Side-chain substitutions in a minibinder against a DUF2787 domain protein

A helical phenylalanine, set among leucine, tryptophan and tyrosine side chains, marked the binding site on the target, a DUF2787 domain-containing protein from Oceanospirillaceae. The starting design was a 74-residue minibinder. All structures and binding outcomes described here came from computation, not experiment.

Target sequence: MTIKTKTTAFPVGEKLVKALVSALSEAGDYPHRSVTINFRDPDYSAERGGYRPVEIRISDIGEITYITEFTYFGQGAYAELAKATDFDFGERIYSNEYRSYPITDRGVEEFYRLWESNFCAYIEMGVFKVQISAEEFA

Starting binder sequence: MPLRVFKVKVEFPDGRRFTLPLLVIYDEDESIGPKSYTHFTFKIPPGSDSLDNLKELAQKAVPPGVKVLDVSEV

This is the structural model for those sequences.
């Protein structure tokens, strides 16, 4: 599967694309299917913290449609996992815990570049288990 | 209301260093959000965004054992 660096806004990095292609290659072949890649630290919890889960959706033509990060909100038994950071290229909206912005806002791109660089470093450290889901074959 | 992006240099207990992104949003109320190893989004009053104050808030926002070394604007 070929994944494009181009999005509806700013391009994603080549390092991220290579990591996604590598994850898909290990899971099998997904020609002409839309896929969702979930990165999960099995040690992440509301109590200990850790590396937040990330979900990335890729269309059947290799376009990244969203990148979403989740975090626990609340404490103890009331902690709930919810979206914390969302780069929605389909709707062209960036959202955080407080507000949404046009994804083309200059500050959003600056934040994304740093976020992506660190996320790629965490992948290289091996902190995530990766799960992939895709549409069924016809 | 413009976004402002900062770099937060941190050192983990094992000596590893990262530059974590910080987004600042302006509002009358303050919230620094859940503790994080990976990035920060702060909501703070206008005029409270000195680098010294952001460094202090970042130190509160990291887990125990993580040191905030520096904060600078992107």
């Amino acid at each position: 599967m070929t994944i494009k660096t181009k999005t509806t806004a700013f391009p994603v990095g080549e390092k991220l694309v290579k990591a996604l292609v590598s994850a898909l290659s290990e899971a099998g072949d997904y020609p002409h299917r839309s896929v969702t890649i979930n990165f999960r630290d099995p040690d992440y919890s509301a109590e200990r913290g850790g590396y937040r889960p990330v979900e990335i959706r890729i269309s059947d033509i290799g376009e990244i449609t969203y990148i979403t990060e989740f975090t626990y909100f609340g404490q103890g038994a009331y902690a709930e996992l919810a979206k914390a950071t969302d780069f929605d290229f389909g709707e062209r909206i960036y959202s955080n815990e407080y507000r949404s912005y046009p994804i083309t806002d200059r500050g959003v791109e600056e934040f994304y570049r740093l976020w992506e660089s660190n996320f790629c470093a965490y992948i290289e450290m091996g902190v995530f288990k990766v799960q992939i889901s895709a549409e069924e074959f016809a | 209301m413009p976004l402002r992006v900062f770099k937060v240099k941190v050192e983990f207990p094992d000596g590893r260093r990262f530059t974590l992104p910080l987004l600042v949003i302006y509002d009358e109320d303050e919230s620094i959000g859940p503790k994080s190893y990976t990035h920060f989004t702060f909501k703070i009053p206008p005029g409270s965004d000195s680098l010294d104050n952001l460094k202090e808030l970042a130190q509160k926002a990291v887990p125990p054992g993580v040191k905030v070394l520096d904060v600078s604007e992107v």

That phenylalanine, target F111, was contacted by binder V5, P21, L23 and H39. The binder's second strand ran from target Y122 and N118 toward Y98 and R99, and a following loop reached target G50, R52, E69 and F73. Each candidate was made from the best design so far, the incumbent, and compared with it. All substitutions refer to the binder.

(1) L3E/I32L underperformed the starting design in silico. L3, in the N-terminal loop, had rested against target Y101 and G107; glutamate instead formed a salt bridge with target R99. Binder Y26 lost its backbone hydrogen bond to R99, and V5 left target F111. Loop position 32 lost a marginal contact with target Y98. The new charge pair may have been poor compensation for nonpolar packing.

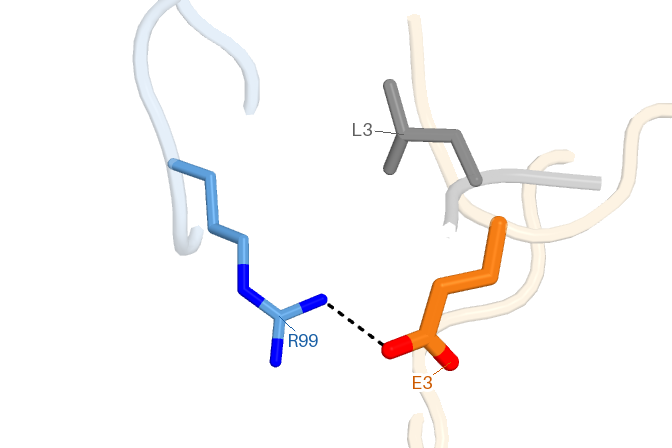
L3E near target R99, with the old binder laid onto the new pose; in close-ups, the old side chain is gray, the new one orange and target residues blue. Throughout, dashed lines are the polar contacts of just the one model drawn; the discussion ignores those that don't recur across predictions.

(2) M1E/F42L outperformed the starting design in silico and became the incumbent. The terminal residue only grazed the target before and after, and position 42, in the third strand, made no steady contact. Elsewhere, binder L3 gained a backbone hydrogen bond to target D105 and packing on V108, and binder R16 reached target M125. Some contacts lapsed, including the salt bridge from binder D27 to target R99. The benefit was probably indirect and could not be assigned to either substitution.

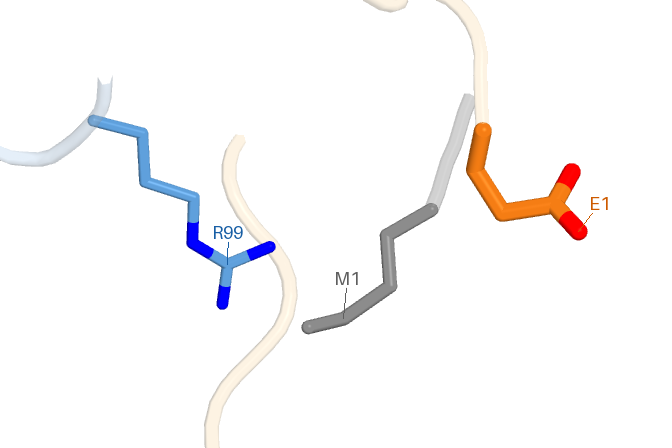
M1E, shown with target R99.

(3) P2N/P21M underperformed by a wide margin in silico. P21, in the second strand, had lain against target F111 and L114. Methionine kept L114 and added a backbone hydrogen bond to target N118, but lost F111. At the N-terminus, N2 made no steady contact, and binder L3 came away from target Y101, D105 and G107. Proline restricts the backbone, so either replacement could have loosened the fit.

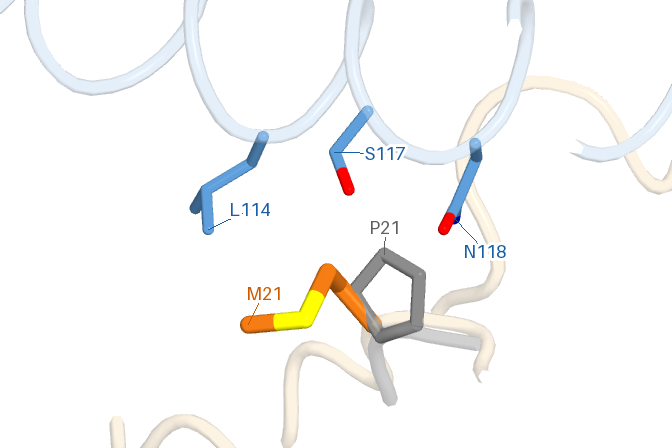
P21M with target L114, S117 and N118, the old binder laid onto the new pose.

(4) With P21E/L23M, the design fell far below the incumbent in silico. Both original residues had packed against target F111, and the candidate could not be placed on the target with confidence. A carboxylate is costly to bury among nonpolar side chains, which offered a plausible explanation, although methionine may have contributed.

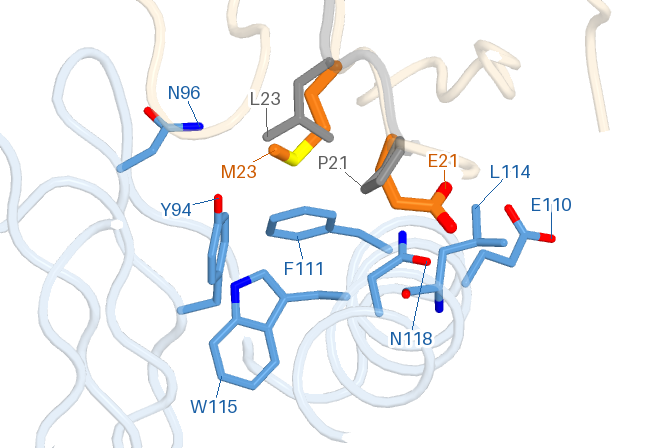
P21E and L23M near target F111, L114 and W115, with the variant laid onto the earlier design's pose.

(5) L23R/K35E also underperformed heavily in silico, and no reliable binding arrangement emerged. Arginine put a charge where leucine had met target F111, while glutamate reversed the charge of a loop residue that had only brushed target R52. Disruption of the hydrophobic contact seemed the likelier cause, but the substitutions were not separated.

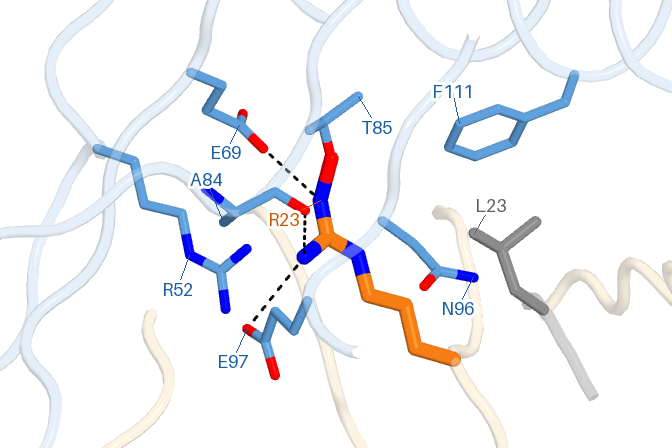
L23R with target residues including E69, N96, E97 and F111.

(6) The incumbent far outperformed L23F/K43I in silico. Phenylalanine retained target F111 and added Y94, and isoleucine in the third strand lay against target Y98 as lysine had. Binder Y26 lost its backbone hydrogen bond to target R99. These modest changes did not explain so large a decline, although the rigid ring may have fitted poorly.

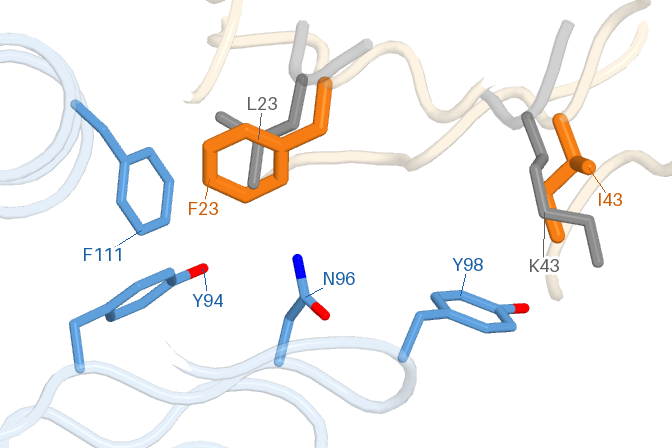
L23F and K43I with target Y94, N96, Y98 and F111.

(7) T19V/T38S outperformed the incumbent in silico and was carried forward. Position 19, in the second strand, kept its hydrogen bond to target N118, which used the backbone and needed no threonine hydroxyl. In the loop, S38 preserved the hydrogen bond to target E69 but gave up packing on Y122. Binder L3 gained target F111. Valine's nonpolar surface or serine's smaller size may have helped.

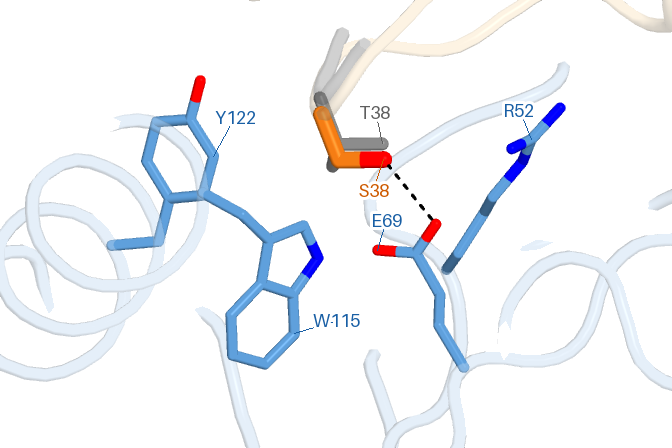
T38S with target R52, E69, W115 and Y122.

(8) In silico, F12H/K43R underperformed. F12, in the first strand, had packed against target Y51 and Y122, whereas histidine only skimmed Y51. Arginine preserved the contact of position 43 with target Y98, and binder L3 lost target F111. The smaller, more polar ring was probably a poorer partner for the tyrosines.

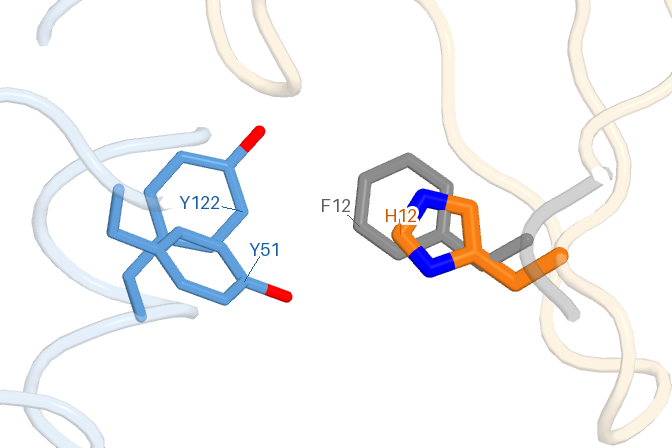
F12H with target Y51 and Y122.

(9) L23I/S38T did not match the incumbent, underperforming it in silico. Isoleucine stayed on target F111, and threonine regained target Y122 while still bonding to E69. Binder H39 and T41 gained hydrogen bonds to target R52 and E97, respectively, and binder L3 shifted from target F111 to Y94. The added contacts brought no predicted advantage.

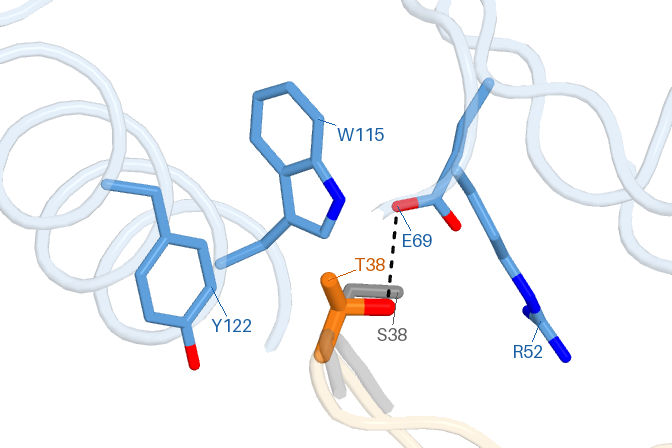
S38T with target R52, E69, W115 and Y122.

(10) I25V/S38T likewise underperformed in silico. The shorter valine, in the second strand, still met target Y98 and R99. T38 again contacted target E69 and Y122, while binder F12 lost Y122 and L3 lost target F111. Together with candidates 7 and 9, this suggested that serine suited position 38 better, though threonine was never restored alone.

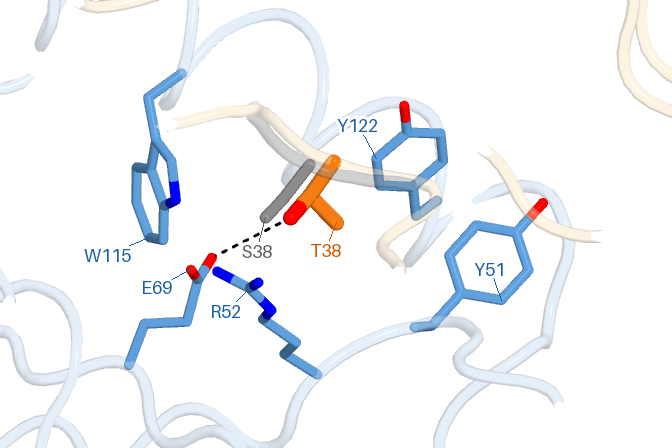
S38T with target Y51, R52, E69, W115 and Y122.

(11) For V19T/Y37K, the in silico result was far poorer than the incumbent's. Both positions kept their contacts: 19 bonded through the backbone to target N118, and loop residue 37 lay on target G50 and Y51 with a backbone hydrogen bond to Y122. However, binder F12 lost target Y122, and L3 lost target D105 and F111. Lysine may have reached the same partners without supplying the broad surface of a ring.

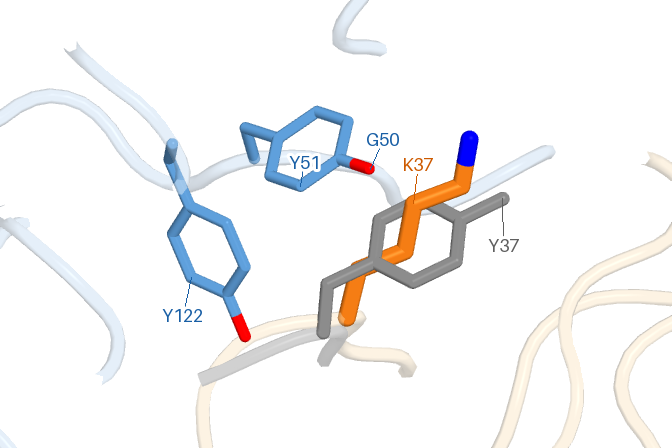
Y37K with target G50, Y51 and Y122.

(12) L23I/H39S outperformed the incumbent in silico and replaced it. I23 contacted target Y94 as well as F111. In the loop, S39 stayed against F111 but lost histidine's hydrogen bond to target E69. Binder V19 gained target L114 and P21 regained W115, while L3 exchanged target D105 and F111 for Y94. Because L23I had also appeared in candidate 9, it was no guarantee of improvement; the smaller residue at 39 may have let the strand settle closer to the helix.

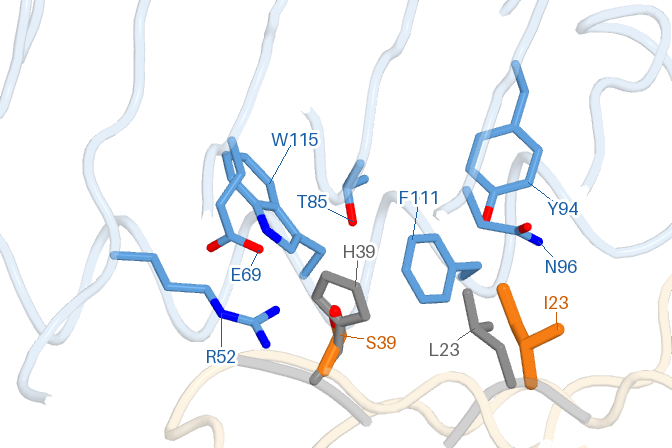
H39S and L23I with target residues including E69, Y94, F111 and W115.

(13) The new incumbent outperformed L3I/K35A in silico. L3 had fitted among target Y94, Y101, G107 and V108. Isoleucine retained the tyrosines and touched D105, but lost G107 and V108. Position 35 remained only marginally in contact with target R52. Branching nearer the backbone may have kept I3 from reaching the helix.

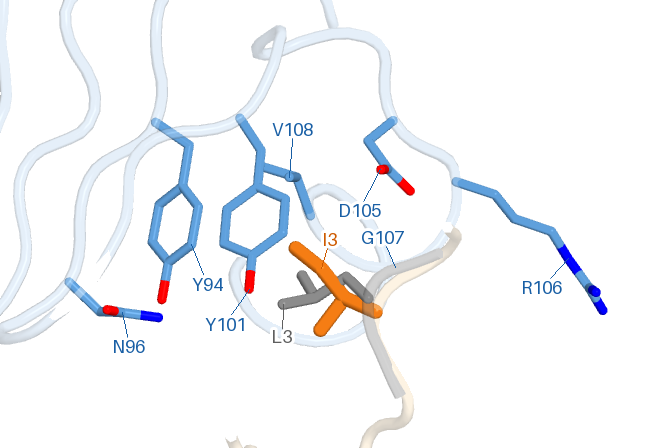
L3I with target residues including Y94, Y101, D105, G107 and V108.

(14) V19M/P21W underperformed in silico. Methionine reproduced valine's contacts with target L114 and N118. Tryptophan met target F111 and L114 but not W115, and binder L3 lost target Y94, G107 and V108. New contacts appeared at the other end of the site, including binder F12 with target M125, suggesting that the bulkier pair had shifted the binder.

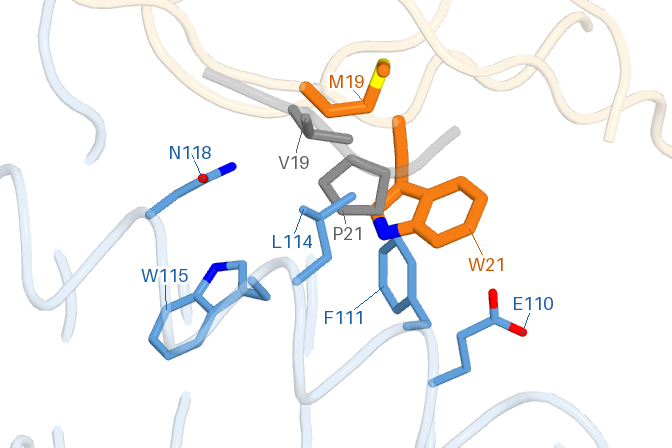
P21W and V19M with target E110, F111, L114, W115 and N118.

(15) Y37S/S39Q underperformed sharply in silico. S37 kept the backbone hydrogen bond to target Y122 but no longer covered G50 and Y51. Q39 remained on target F111 and gained hydrogen bonds to E69 and T85. Binder F12 lost target Y122, and S36 lost its hydrogen bond to target R52. Loss of the ring or crowding at 39 could have outweighed the new bonds.

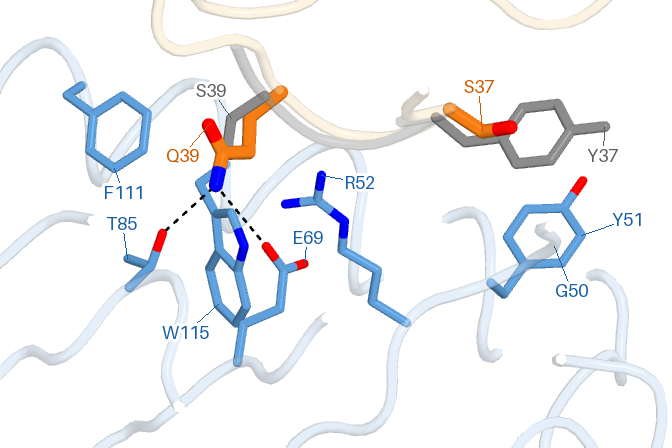
S39Q and Y37S with target residues including G50, Y51, E69, T85 and F111.

(16) Relative to the incumbent, S31W/P34L underperformed in silico. S31 had hydrogen-bonded to target Y98, and P34 had packed on target F73 with a backbone hydrogen bond to R52. Neither replacement made steady contact. Larger hydrophobic side chains apparently could not stand in for a well-placed hydroxyl and a constrained loop.

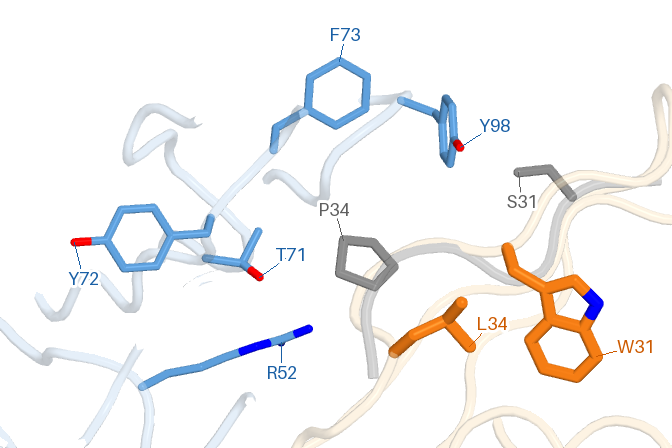
P34L and S31W with target R52, T71, Y72, F73 and Y98.

(17) F18M/I25V, both in the second strand, underperformed in silico. Methionine kept target Y122 and added N118, and valine kept target Y98 and R99. Binder Y26 regained its backbone hydrogen bond to R99, while S36 lost its bond to target R52. The contacts gave no clear explanation, though both replacements offered less nonpolar surface.

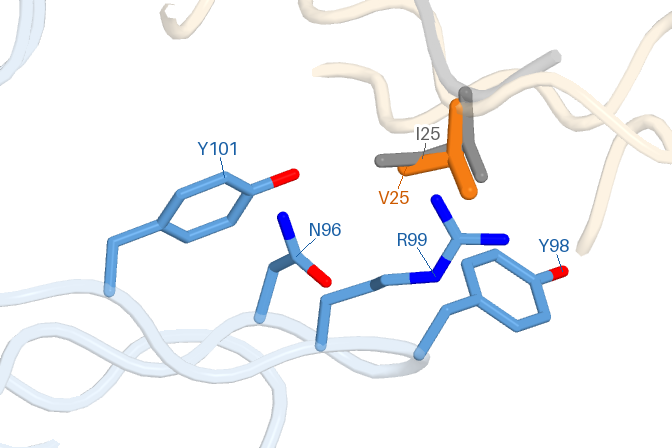
I25V with target N96, Y98, R99 and Y101.

(18) In silico, the incumbent outperformed L20S/S31V. L20, in the second strand, had scarcely touched target N118 and Y122, and serine formed a hydrogen bond to N118. Valine, lacking a hydroxyl, lost the bond from position 31 to target Y98. That loss echoed candidate 16, although removing leucine might also have weakened the binder's own packing.

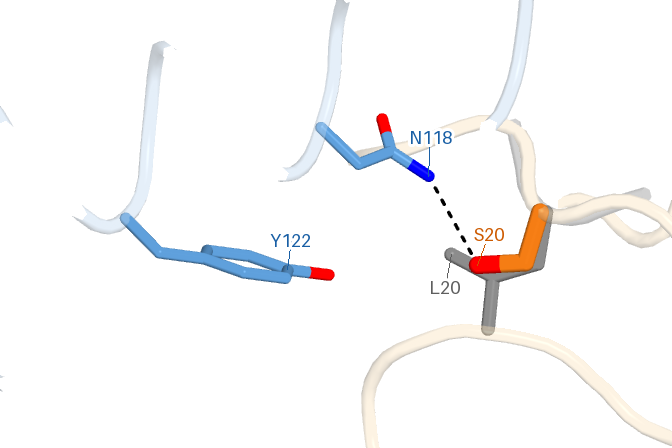
L20S with target N118 and Y122.

(19) P21S/K35L underperformed severely in silico. Serine remained against target F111 and L114 but lost W115. Leucine was peripheral, as lysine had been, now skirting target R48, G49 and G50. Every replacement of P21, whether small, large or charged, had accompanied a decline, which pointed to proline's particular shape, although none was tested alone.

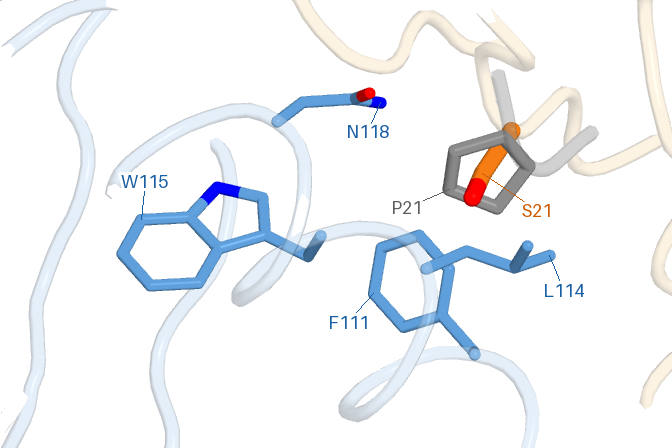
P21S with target F111, L114, W115 and N118.

Candidate 12 was the best design overall, carrying M1E/T19V/L23I/T38S/H39S/F42L. It far outperformed the starting design in silico, and its interface was predicted with confidence.

Final binder sequence: EPLRVFKVKVEFPDGRRFVLPLIVIYDEDESIGPKSYSSFTLKIPPGSDSLDNLKELAQKAVPPGVKVLDVSEV

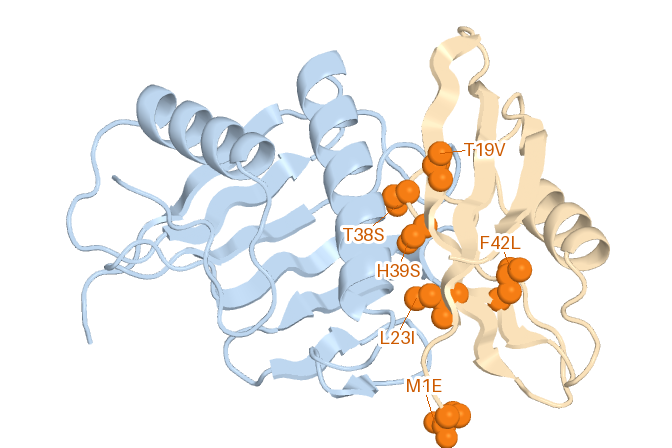
The whole final complex, with the target pale blue, the binder pale orange and side chains that differ from the start as orange spheres.

The predictions favored compact nonpolar side chains over target F111, L114, W115 and Y94: valine at binder position 19, proline at 21, and leucine or isoleucine at 23, with isoleucine preferred in combination with S39. On one flank, they favored leucine at binder position 3 against target Y101, G107 and V108, and isoleucine at 25 against target Y98 and R99. On the other, they favored aromatic residues at binder positions 12, 18 and 37 around target Y51 and Y122. In the binder's long loop, the preferred residues were small: S31 bonding to target Y98, P34 against target F73, S38 bonding to target E69, and S39 beside target F111. Backbone hydrogen bonds to target N118, Y122 and R52 accompanied this packing.

The predictions disfavored charge or bulky rings at binder positions 21 and 23, replacement of P21 or Y37, and loss of the hydroxyl at 31. Extra hydrogen bonds or a new salt bridge did not reliably improve predicted binding. Since substitutions were always made in pairs, these preferences for individual positions remained inferences.